# Tuning an antibody against a Streptomyces glutaredoxin-like protein

Target sequence: MQGTLTMYSTTWCGYCRRLKSQLDREGISYVEINIEEDPQSAAFVEKANNGNQTVPTVLVVPPNGGENIVMTNPSLAQVKQALAI

Starting antibody Fv: VH: QVQLQQSGAELSKPGASVKMSCKASGYTFTSNAIHWIKQRPGQGLEWIGYISLKTGGTEYNQNFKDKATLTADKSSSTAYMELSSLTSEDSAVYYCARFTQTDSYWGQGTTLTVSS VL: DIQLTQSPSSLAVSAGDNVTMSCKSSQSDDADDPDLISLAWYQQKPGQSPKLLIYWLSRRHSGVPDRFTGSGSGTDFTLTISRVQVEDLAIYYCHQSLHLFTFGGGTKLEIK

Predicted structure:
């Protein structure tokens, strides 16, 4: 079972744009959620970041039933490691 | 046409608090964040933080976490900034603004004067 | 946090001159694609709010004349204005949006 990747972002976030470009270049699939528009996602990001809406924040559901991994402003390498690819 | 209308000039005393507003109209982008920027006389621009008009979520510059509090009234599309424990260093023009990667829209600014 | 340092703080030139101003970042911006560099320039004329001039390092915002040029790499970025005109009197700020927002201290351009 392949892992899944969700990226929480805003439309003006430079690191978000960079990570998306890196993922696209490598053909890595992800779902992007703009936290400016989704209260539940904004609350999730705040909880993961000590009350701050720091983006990008990613949620990885690893393959084969591992525990979910939440990372703030990760590198591409960190994302790939979490996805086991 | 995005428009940001800010509240009028403020005159305050040291130690007091002040609350200013920024009303958004004419939505043409998907961004809901209102950013706040400080400009002291003869000084550059300092980013304070942002608040989402849709979610109420905030992010702050660490230098302003103990100075500024951002709130919003979603029904009127109005963002507020409260500045506490005022000193002369808080005398400035305060802008609200909206940003995308390729565009920006600024309010007209609110001048705060803190004098004893 | 990412800090931006602008130089010079002010300069005065004659109409028709070419000018260059500098913005140095505390953090290298090493994107492969220049359009992934989140460095912008703002113009603030006297008594006005700032206005976006250049975004993504070198892209001119709508209506900005081609005499305004943004460039740079790594930590060093420049704004060049060729054939400066009287209406270019302003303070120019660099701005980064890679991580949160930072503005430079500004460069004041005066026309003799």
């Amino acid at each position: 079972m392949q892992g899944t990747l969700t990226m929480y972002s805003t439309t003006w976030c430079g690191y978000c744009r960079r990570l998306k470009s890196q993922l696209d270049r490598e053909g890595i699939s992800y779902v992007e959620i703009n936290i400016e528009e989704d209260p539940q996602s904004a609350a999730f990001v705040e909880k993961a970041n000590n009350g701050n809406q720091t983006v990008p924040t990613v949620l990885v559901v690893p393959p084969n039933g591992g525990e979910n991994i939440v990372m703030t402003n990760p590198s591409l390498a960190q994302v790939k490691q979490a996805l086991a690819i | 046409q995005v428009q940001l209308q800010q509240s009028g000039a403020e005159l305050s005393k040291p130690g007091a608090s002040v609350k200013m507003s920024c009303k958004a109209s004419g939505y043409t982008f998907t961004s809901n964040a209102i950013h706040w920027i400080k400009q002291r006389p003869g000084q550059g621009l300092e980013w304070i933080g942002y608040i989402s008009l849709k979610t109420g979520g905030t992010e702050y510059n660490q230098n302003f976490k103990d100075k500024a509090t951002l709130t919003a009234d979603k029904s009127s599309s109005t963002a507020y900034m409260e500045l506490s424990s005022l000193t002369s260093e808080d005398s400035a023009v305060y802008y609200c603004a909206r940003f995308t990667q390729t565009d920006s829209y600024w309010g007209q600014g609110t001048t705060l004067t803190v004098s004893s | 946090d990412i800090q931006l340092t602008q130089s010079p703080s002010s300069l005065a030139v004659s109409a028709g001159d070419n000018v260059t101003m500098s913005c140095k970042s505390s953090q290298s911006d090493d994107a492969d694609d220049p359009d992934l560099i989140s460095l912008a320039w703002y113009q603030q004329k006297p008594g006005q709010s700032p206005k976006l001039l250049i975004y993504w390092l070198s892209r001119r915002h709508s209506g900005v004349p081609d005499r305004f040029t943004g460039s740079g790499s790594g930590t060093d970025f420049t704004l060049t204005i060729s054939r400066v005109q009287v209406e270019d009197l302003a303070i120019y700020y660099c701005h980064q949006s890679l991580h949160l927002f930072t503005f430079g201290g500004g460069t004041k351009l005066e026309i003799k």

The site on this glutaredoxin-like protein spans loop residues Trp12 and Gln53, helical Arg17 and Arg18, and acidic Glu36 and Glu37. Antibody residues are marked VH or VL and numbered sequentially along each chain; unmarked residues are the target's. All structures and binding changes here are computed, not measured. Each mutant is made from the running best, initially the starting antibody.

## 1. VH Y50F

Is VH Y50F predicted to hold the target more firmly than the running best? No, less firmly. This CDR-H2 ring still lies against Trp12 but loses its hydrogen bond to Gln53, suggesting that the hydroxyl is useful.

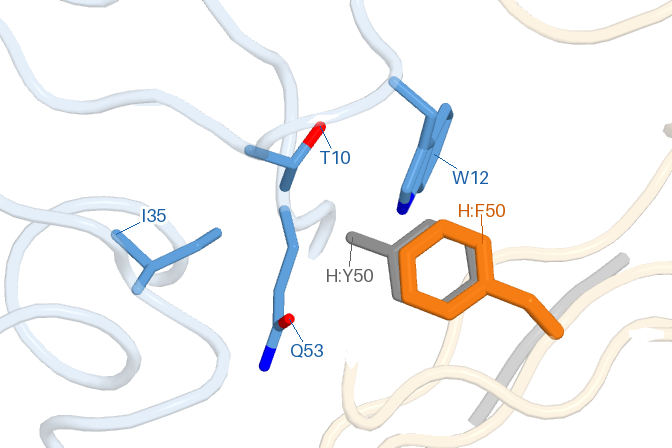
VH Y50F near Trp12 and Gln53, with the old side chain gray, the new one orange and target residues blue. The close-ups each come from a single predicted structure, whose polar contacts are dashed; the text follows the consensus of the predictions, so the two can differ.

## 2. VH F99Y

Would you expect VH F99Y to destabilise the complex? Yes, it is likely destabilised. Tyrosine brings this CDR-H3 position closer to Trp12, but VH His35 loses that residue, and hydrogen bonds to Gln53 and the Glu36 backbone disappear. These losses may outweigh the gain.

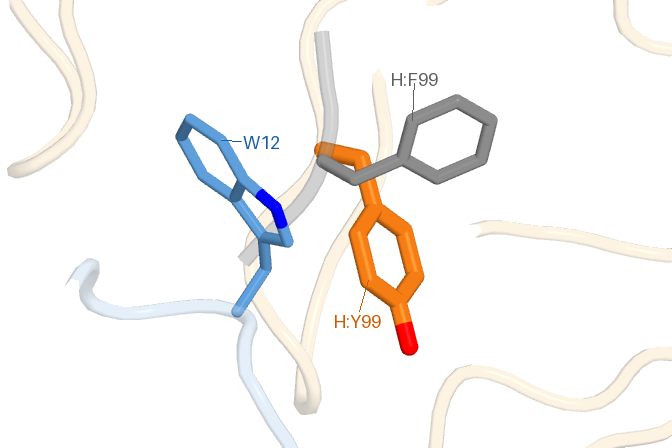
VH F99Y beside Trp12.

## 3. VL F101R

What happens to binding with VL F101R? Predicted binding falls sharply. The CDR-L3 phenylalanine rests against Trp12, whereas arginine only grazes it, and VH His35 loses contact too. A flexible, charged chain probably substitutes poorly for a ring beside the indole.

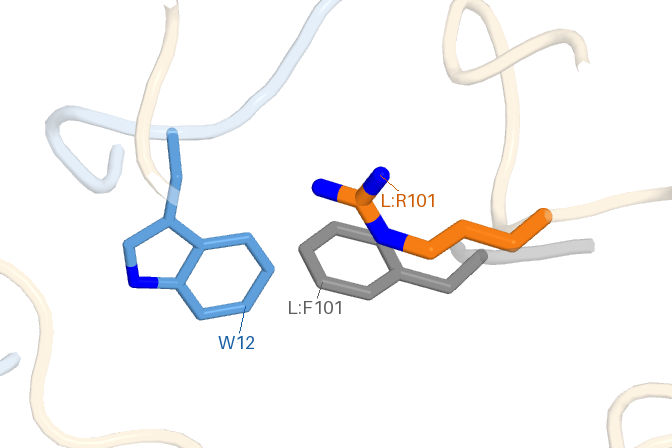
VL F101R beside Trp12.

## 4. VH G57H

Where does the VH G57H mutant stand against the running best? Behind it in predicted binding. Glycine hardly reaches the target from CDR-H2; histidine meets Glu46 and hydrogen-bonds to Gln53. However, VH Tyr50 loses its own Gln53 bond and VH Ala33 leaves Trp12, so the polar ring may merely displace existing contacts.

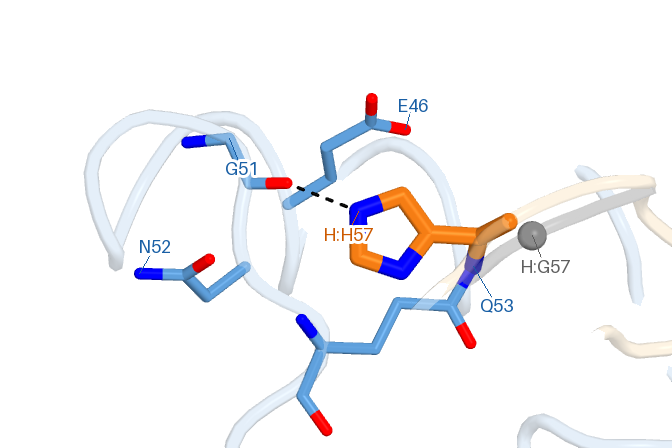
VH G57H near Glu46 and Gln53.

## 5. VH G57F and VH F99Y

Would swapping in VH G57F and VH F99Y together be an upgrade? Yes, a predicted upgrade, and both are carried forward. VH Phe57 covers Ile35, Glu36, Ala42 and Gln53, a surface glycine left open. VH Tyr50 switches its hydrogen bond from Gln53 to Glu36, while the VH Thr58 backbone picks up Gln53. VH Tyr99 makes no lasting contact and fared worse alone, which points to the phenylalanine.

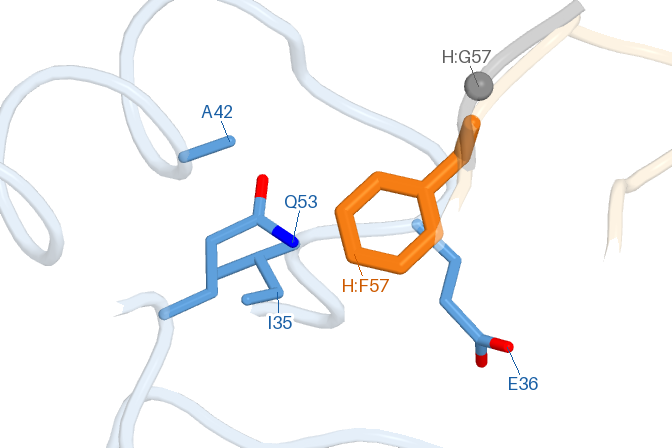
VH G57F near Ile35, Glu36, Ala42 and Gln53, with the old binder overlaid on the new pose.

## 6. VH T58D

Does VH T58D tighten the modelled grip on the target? No, it loosens it. The backbone bond to Gln53 survives, but VH Tyr50, VH Thr55 and VH Phe57 each lose an interaction with Glu36. Added negative charge may unsettle CDR-H2 near this acidic patch.

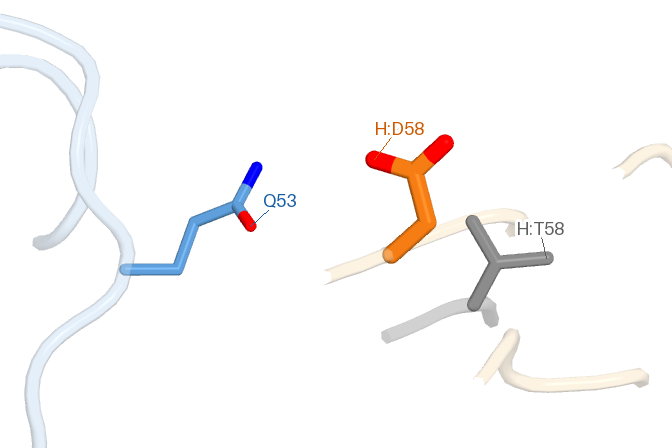
VH T58D beside Gln53.

## 7. VL S97R

Should we expect VL S97R to destabilise the complex? Yes, it is likely much less stable. This CDR-L3 position keeps its backbone bond to Gly14, yet across the interface VH Tyr50 loses Glu36 and VH Phe57 loses Ile35. Arginine may be too bulky here, though the local contacts do not explain so large a drop.

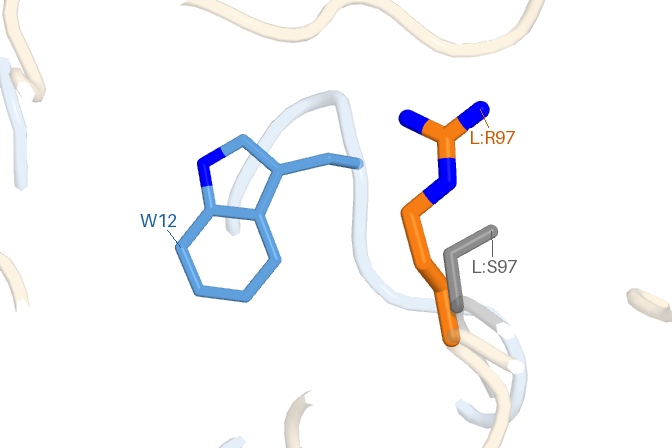
VL S97R beside Trp12.

## 8. VH Y50R

How does binding respond to VH Y50R? It is predicted to decrease. Arginine keeps the Trp12 contact and turns the Glu36 hydrogen bond into a salt bridge. But VH Lys54 loses its salt bridge to Glu37, and VH Thr58 its bond to Gln53. Tyrosine's combination of ring and hydroxyl seems to fit better.

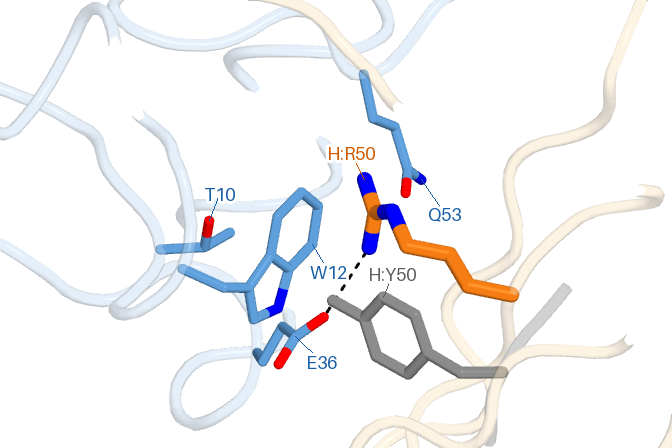
VH Y50R near Trp12, Glu36 and Gln53.

## 9. VH F57Y

Where does VH F57Y place relative to the running best? Behind it in predicted binding. Tyrosine hydrogen-bonds to the Gln53 backbone but gives up packing against Ile35, Glu36 and Ala42. As with histidine, a polar group appears to favor Gln53 at the expense of broader coverage.

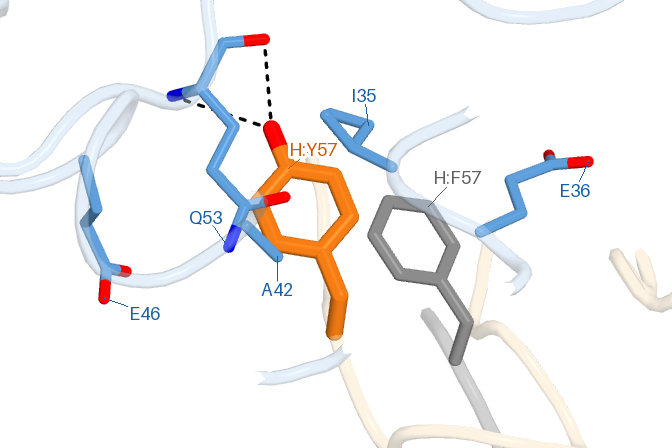
VH F57Y near Ile35, Glu36, Ala42 and Gln53.

## 10. VH S52N

Suppose we swap in VH S52N: is that an upgrade? Yes, a predicted upgrade, and it joins the running best. Serine has no persistent contact at this stage, while the longer asparagine hydrogen-bonds to Glu36. An amide donor suits a carboxylate, apparently enough to offset VH Lys54 losing Glu37.

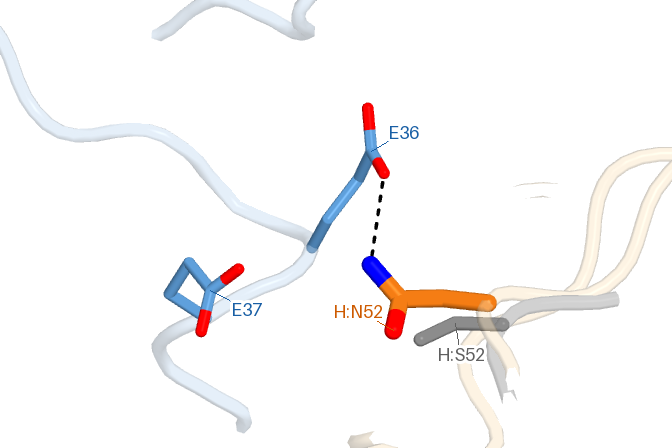
VH S52N near Glu36 and Glu37.

## 11. VL L36V

Is the target predicted to be bound more firmly with VL L36V? No, less firmly. The CDR-L1 leucine lies against Arg17 and Ser21, and its backbone bonds to Arg18. Valine scarcely reaches any of them, so it is probably too short for this helix face.

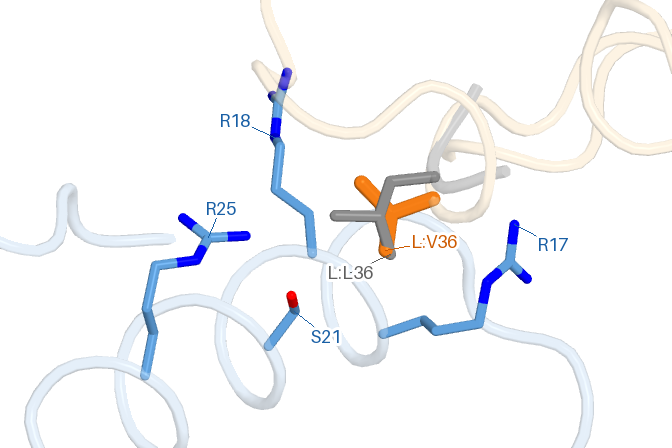
VL L36V near Arg17, Arg18 and Ser21.

## 12. VH T55Y and VL L98Y

Would you expect VH T55Y with VL L98Y to destabilise the complex? Yes, it is likely destabilised. VH Tyr55 still touches Glu36 and Glu37 but lacks threonine's bond to the Glu36 backbone, and VH Asn52 loses its bond too. VL Tyr98 retains leucine's contacts with Gly14 and Tyr15. Neither swap is tested alone, so the cause stays uncertain.

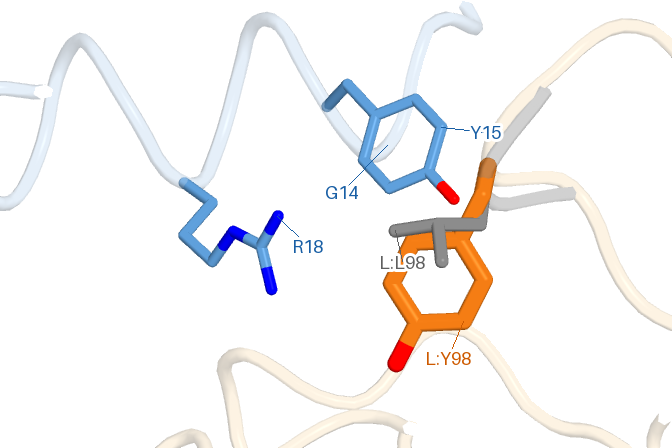
VL L98Y near Gly14 and Tyr15.

## 13. VH F57G

What does VH F57G do to binding? Predicted binding drops steeply. Packing against Ile35, Glu36 and Gln53 vanishes, and VH Tyr50 and VH Asn52 both lose their Glu36 bonds. This reversal isolates the phenylalanine, which seems both to cover the surface and to position its neighbours.

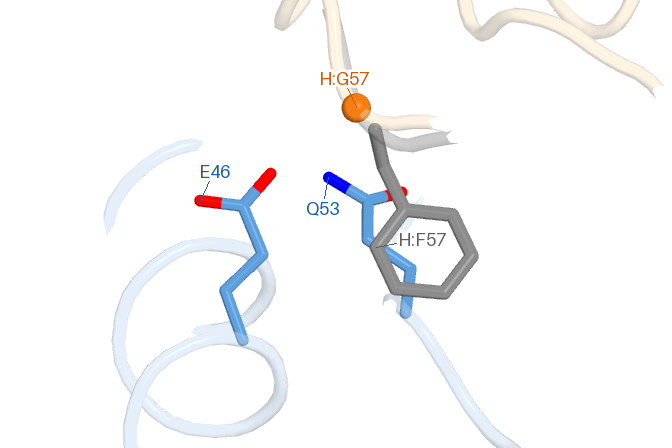
VH F57G near Glu46 and Gln53, with the old binder overlaid on the new pose.

## 14. VH Q101E

Where does the VH Q101E mutant stand against the running best? Ahead in predicted binding, so it is carried forward. In CDR-H3, glutamine hydrogen-bonds to Arg17 and the Trp12 backbone. Glutamate forms a salt bridge with Arg17, bonds to Trp12 and packs against both. VH Tyr99, VL His95 and VL Ser97 also close around Trp12. Matching the charge with little change in shape plausibly explains the gain.

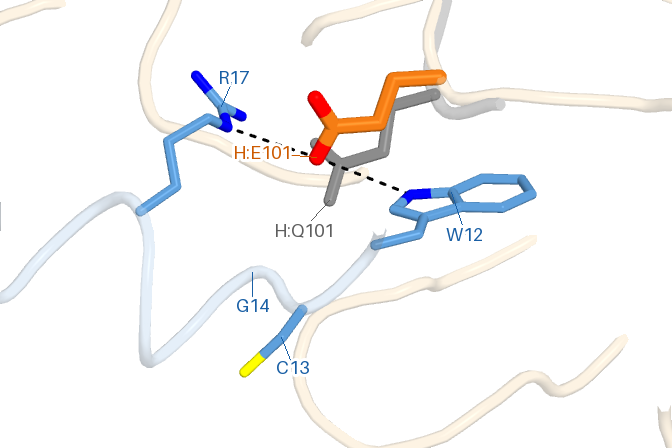
VH Q101E near Trp12 and Arg17.

## 15. VL D30V

Would VL D30V be an upgrade? No, it is predicted to be a wash, and aspartate stays. This CDR-L1 position bonds to Arg18 through its backbone, which valine does equally, so the side chain appears to matter little.

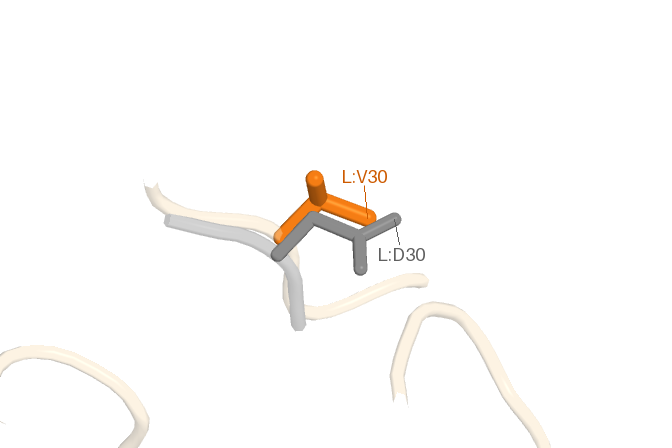
VL D30V, with no target residue near enough to be drawn.

## 16. VH F57I and VL I37N

Do VH F57I and VL I37N together give a firmer predicted hold? No, a far weaker one. Beforehand, VH Phe57 covers Thr10, Ile35, Glu36 and Gln53, while VL Ile37 only brushes Arg17 and Arg18. The mutant cannot be placed reliably on the target, so its contacts are unknown. Losing the ring is a plausible cause, but the VL swap may contribute.

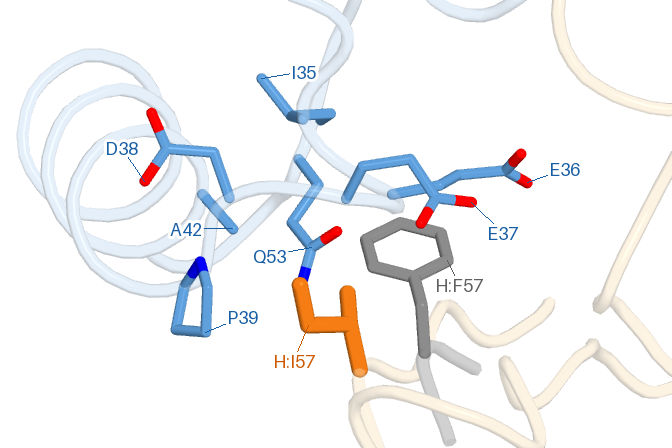
VH F57I near Ile35, Glu36 and Gln53.

## What this target wants

The best design overall carries VH S52N, G57F, F99Y and Q101E. It is predicted to bind far better than the start, with a confidently modelled interface.

Its sequence: VH: QVQLQQSGAELSKPGASVKMSCKASGYTFTSNAIHWIKQRPGQGLEWIGYINLKTGFTEYNQNFKDKATLTADKSSSTAYMELSSLTSEDSAVYYCARYTETDSYWGQGTTLTVSS VL: DIQLTQSPSSLAVSAGDNVTMSCKSSQSDDADDPDLISLAWYQQKPGQSPKLLIYWLSRRHSGVPDRFTGSGSGTDFTLTISRVQVEDLAIYYCHQSLHLFTFGGGTKLEIK

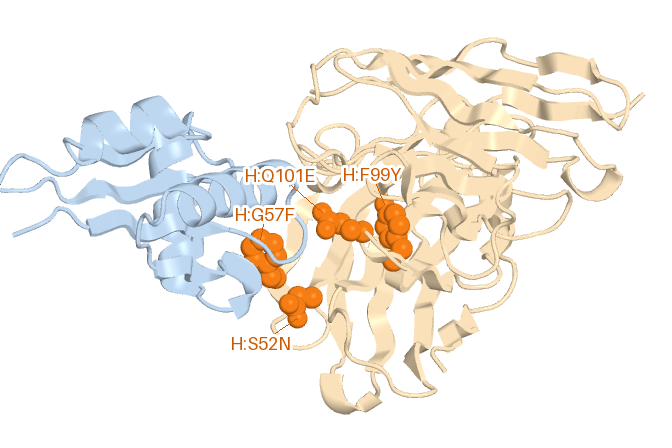
The whole final complex, with the target pale blue, the binder pale orange and changed side chains as orange spheres.

Around Glu36, the predictions favor phenylalanine at VH 57 for broad packing, with neutral hydrogen-bond donors from VH Tyr50, VH Asn52 and VH Thr55. Around Trp12, they favor an aromatic ring at VL 101 and a small residue at VL 97. On the basic helix, they favor glutamate at VH 101 to pair with Arg17 and leucine's reach at VL 36, while VL 30 tolerates valine.

They disfavor glycine or polar rings at VH 57, aspartate at VH 58, and arginine at VH 50, VL 97 or VL 101. A new hydrogen bond or salt bridge is not enough in itself: its predicted value depends on what happens to the surrounding contacts.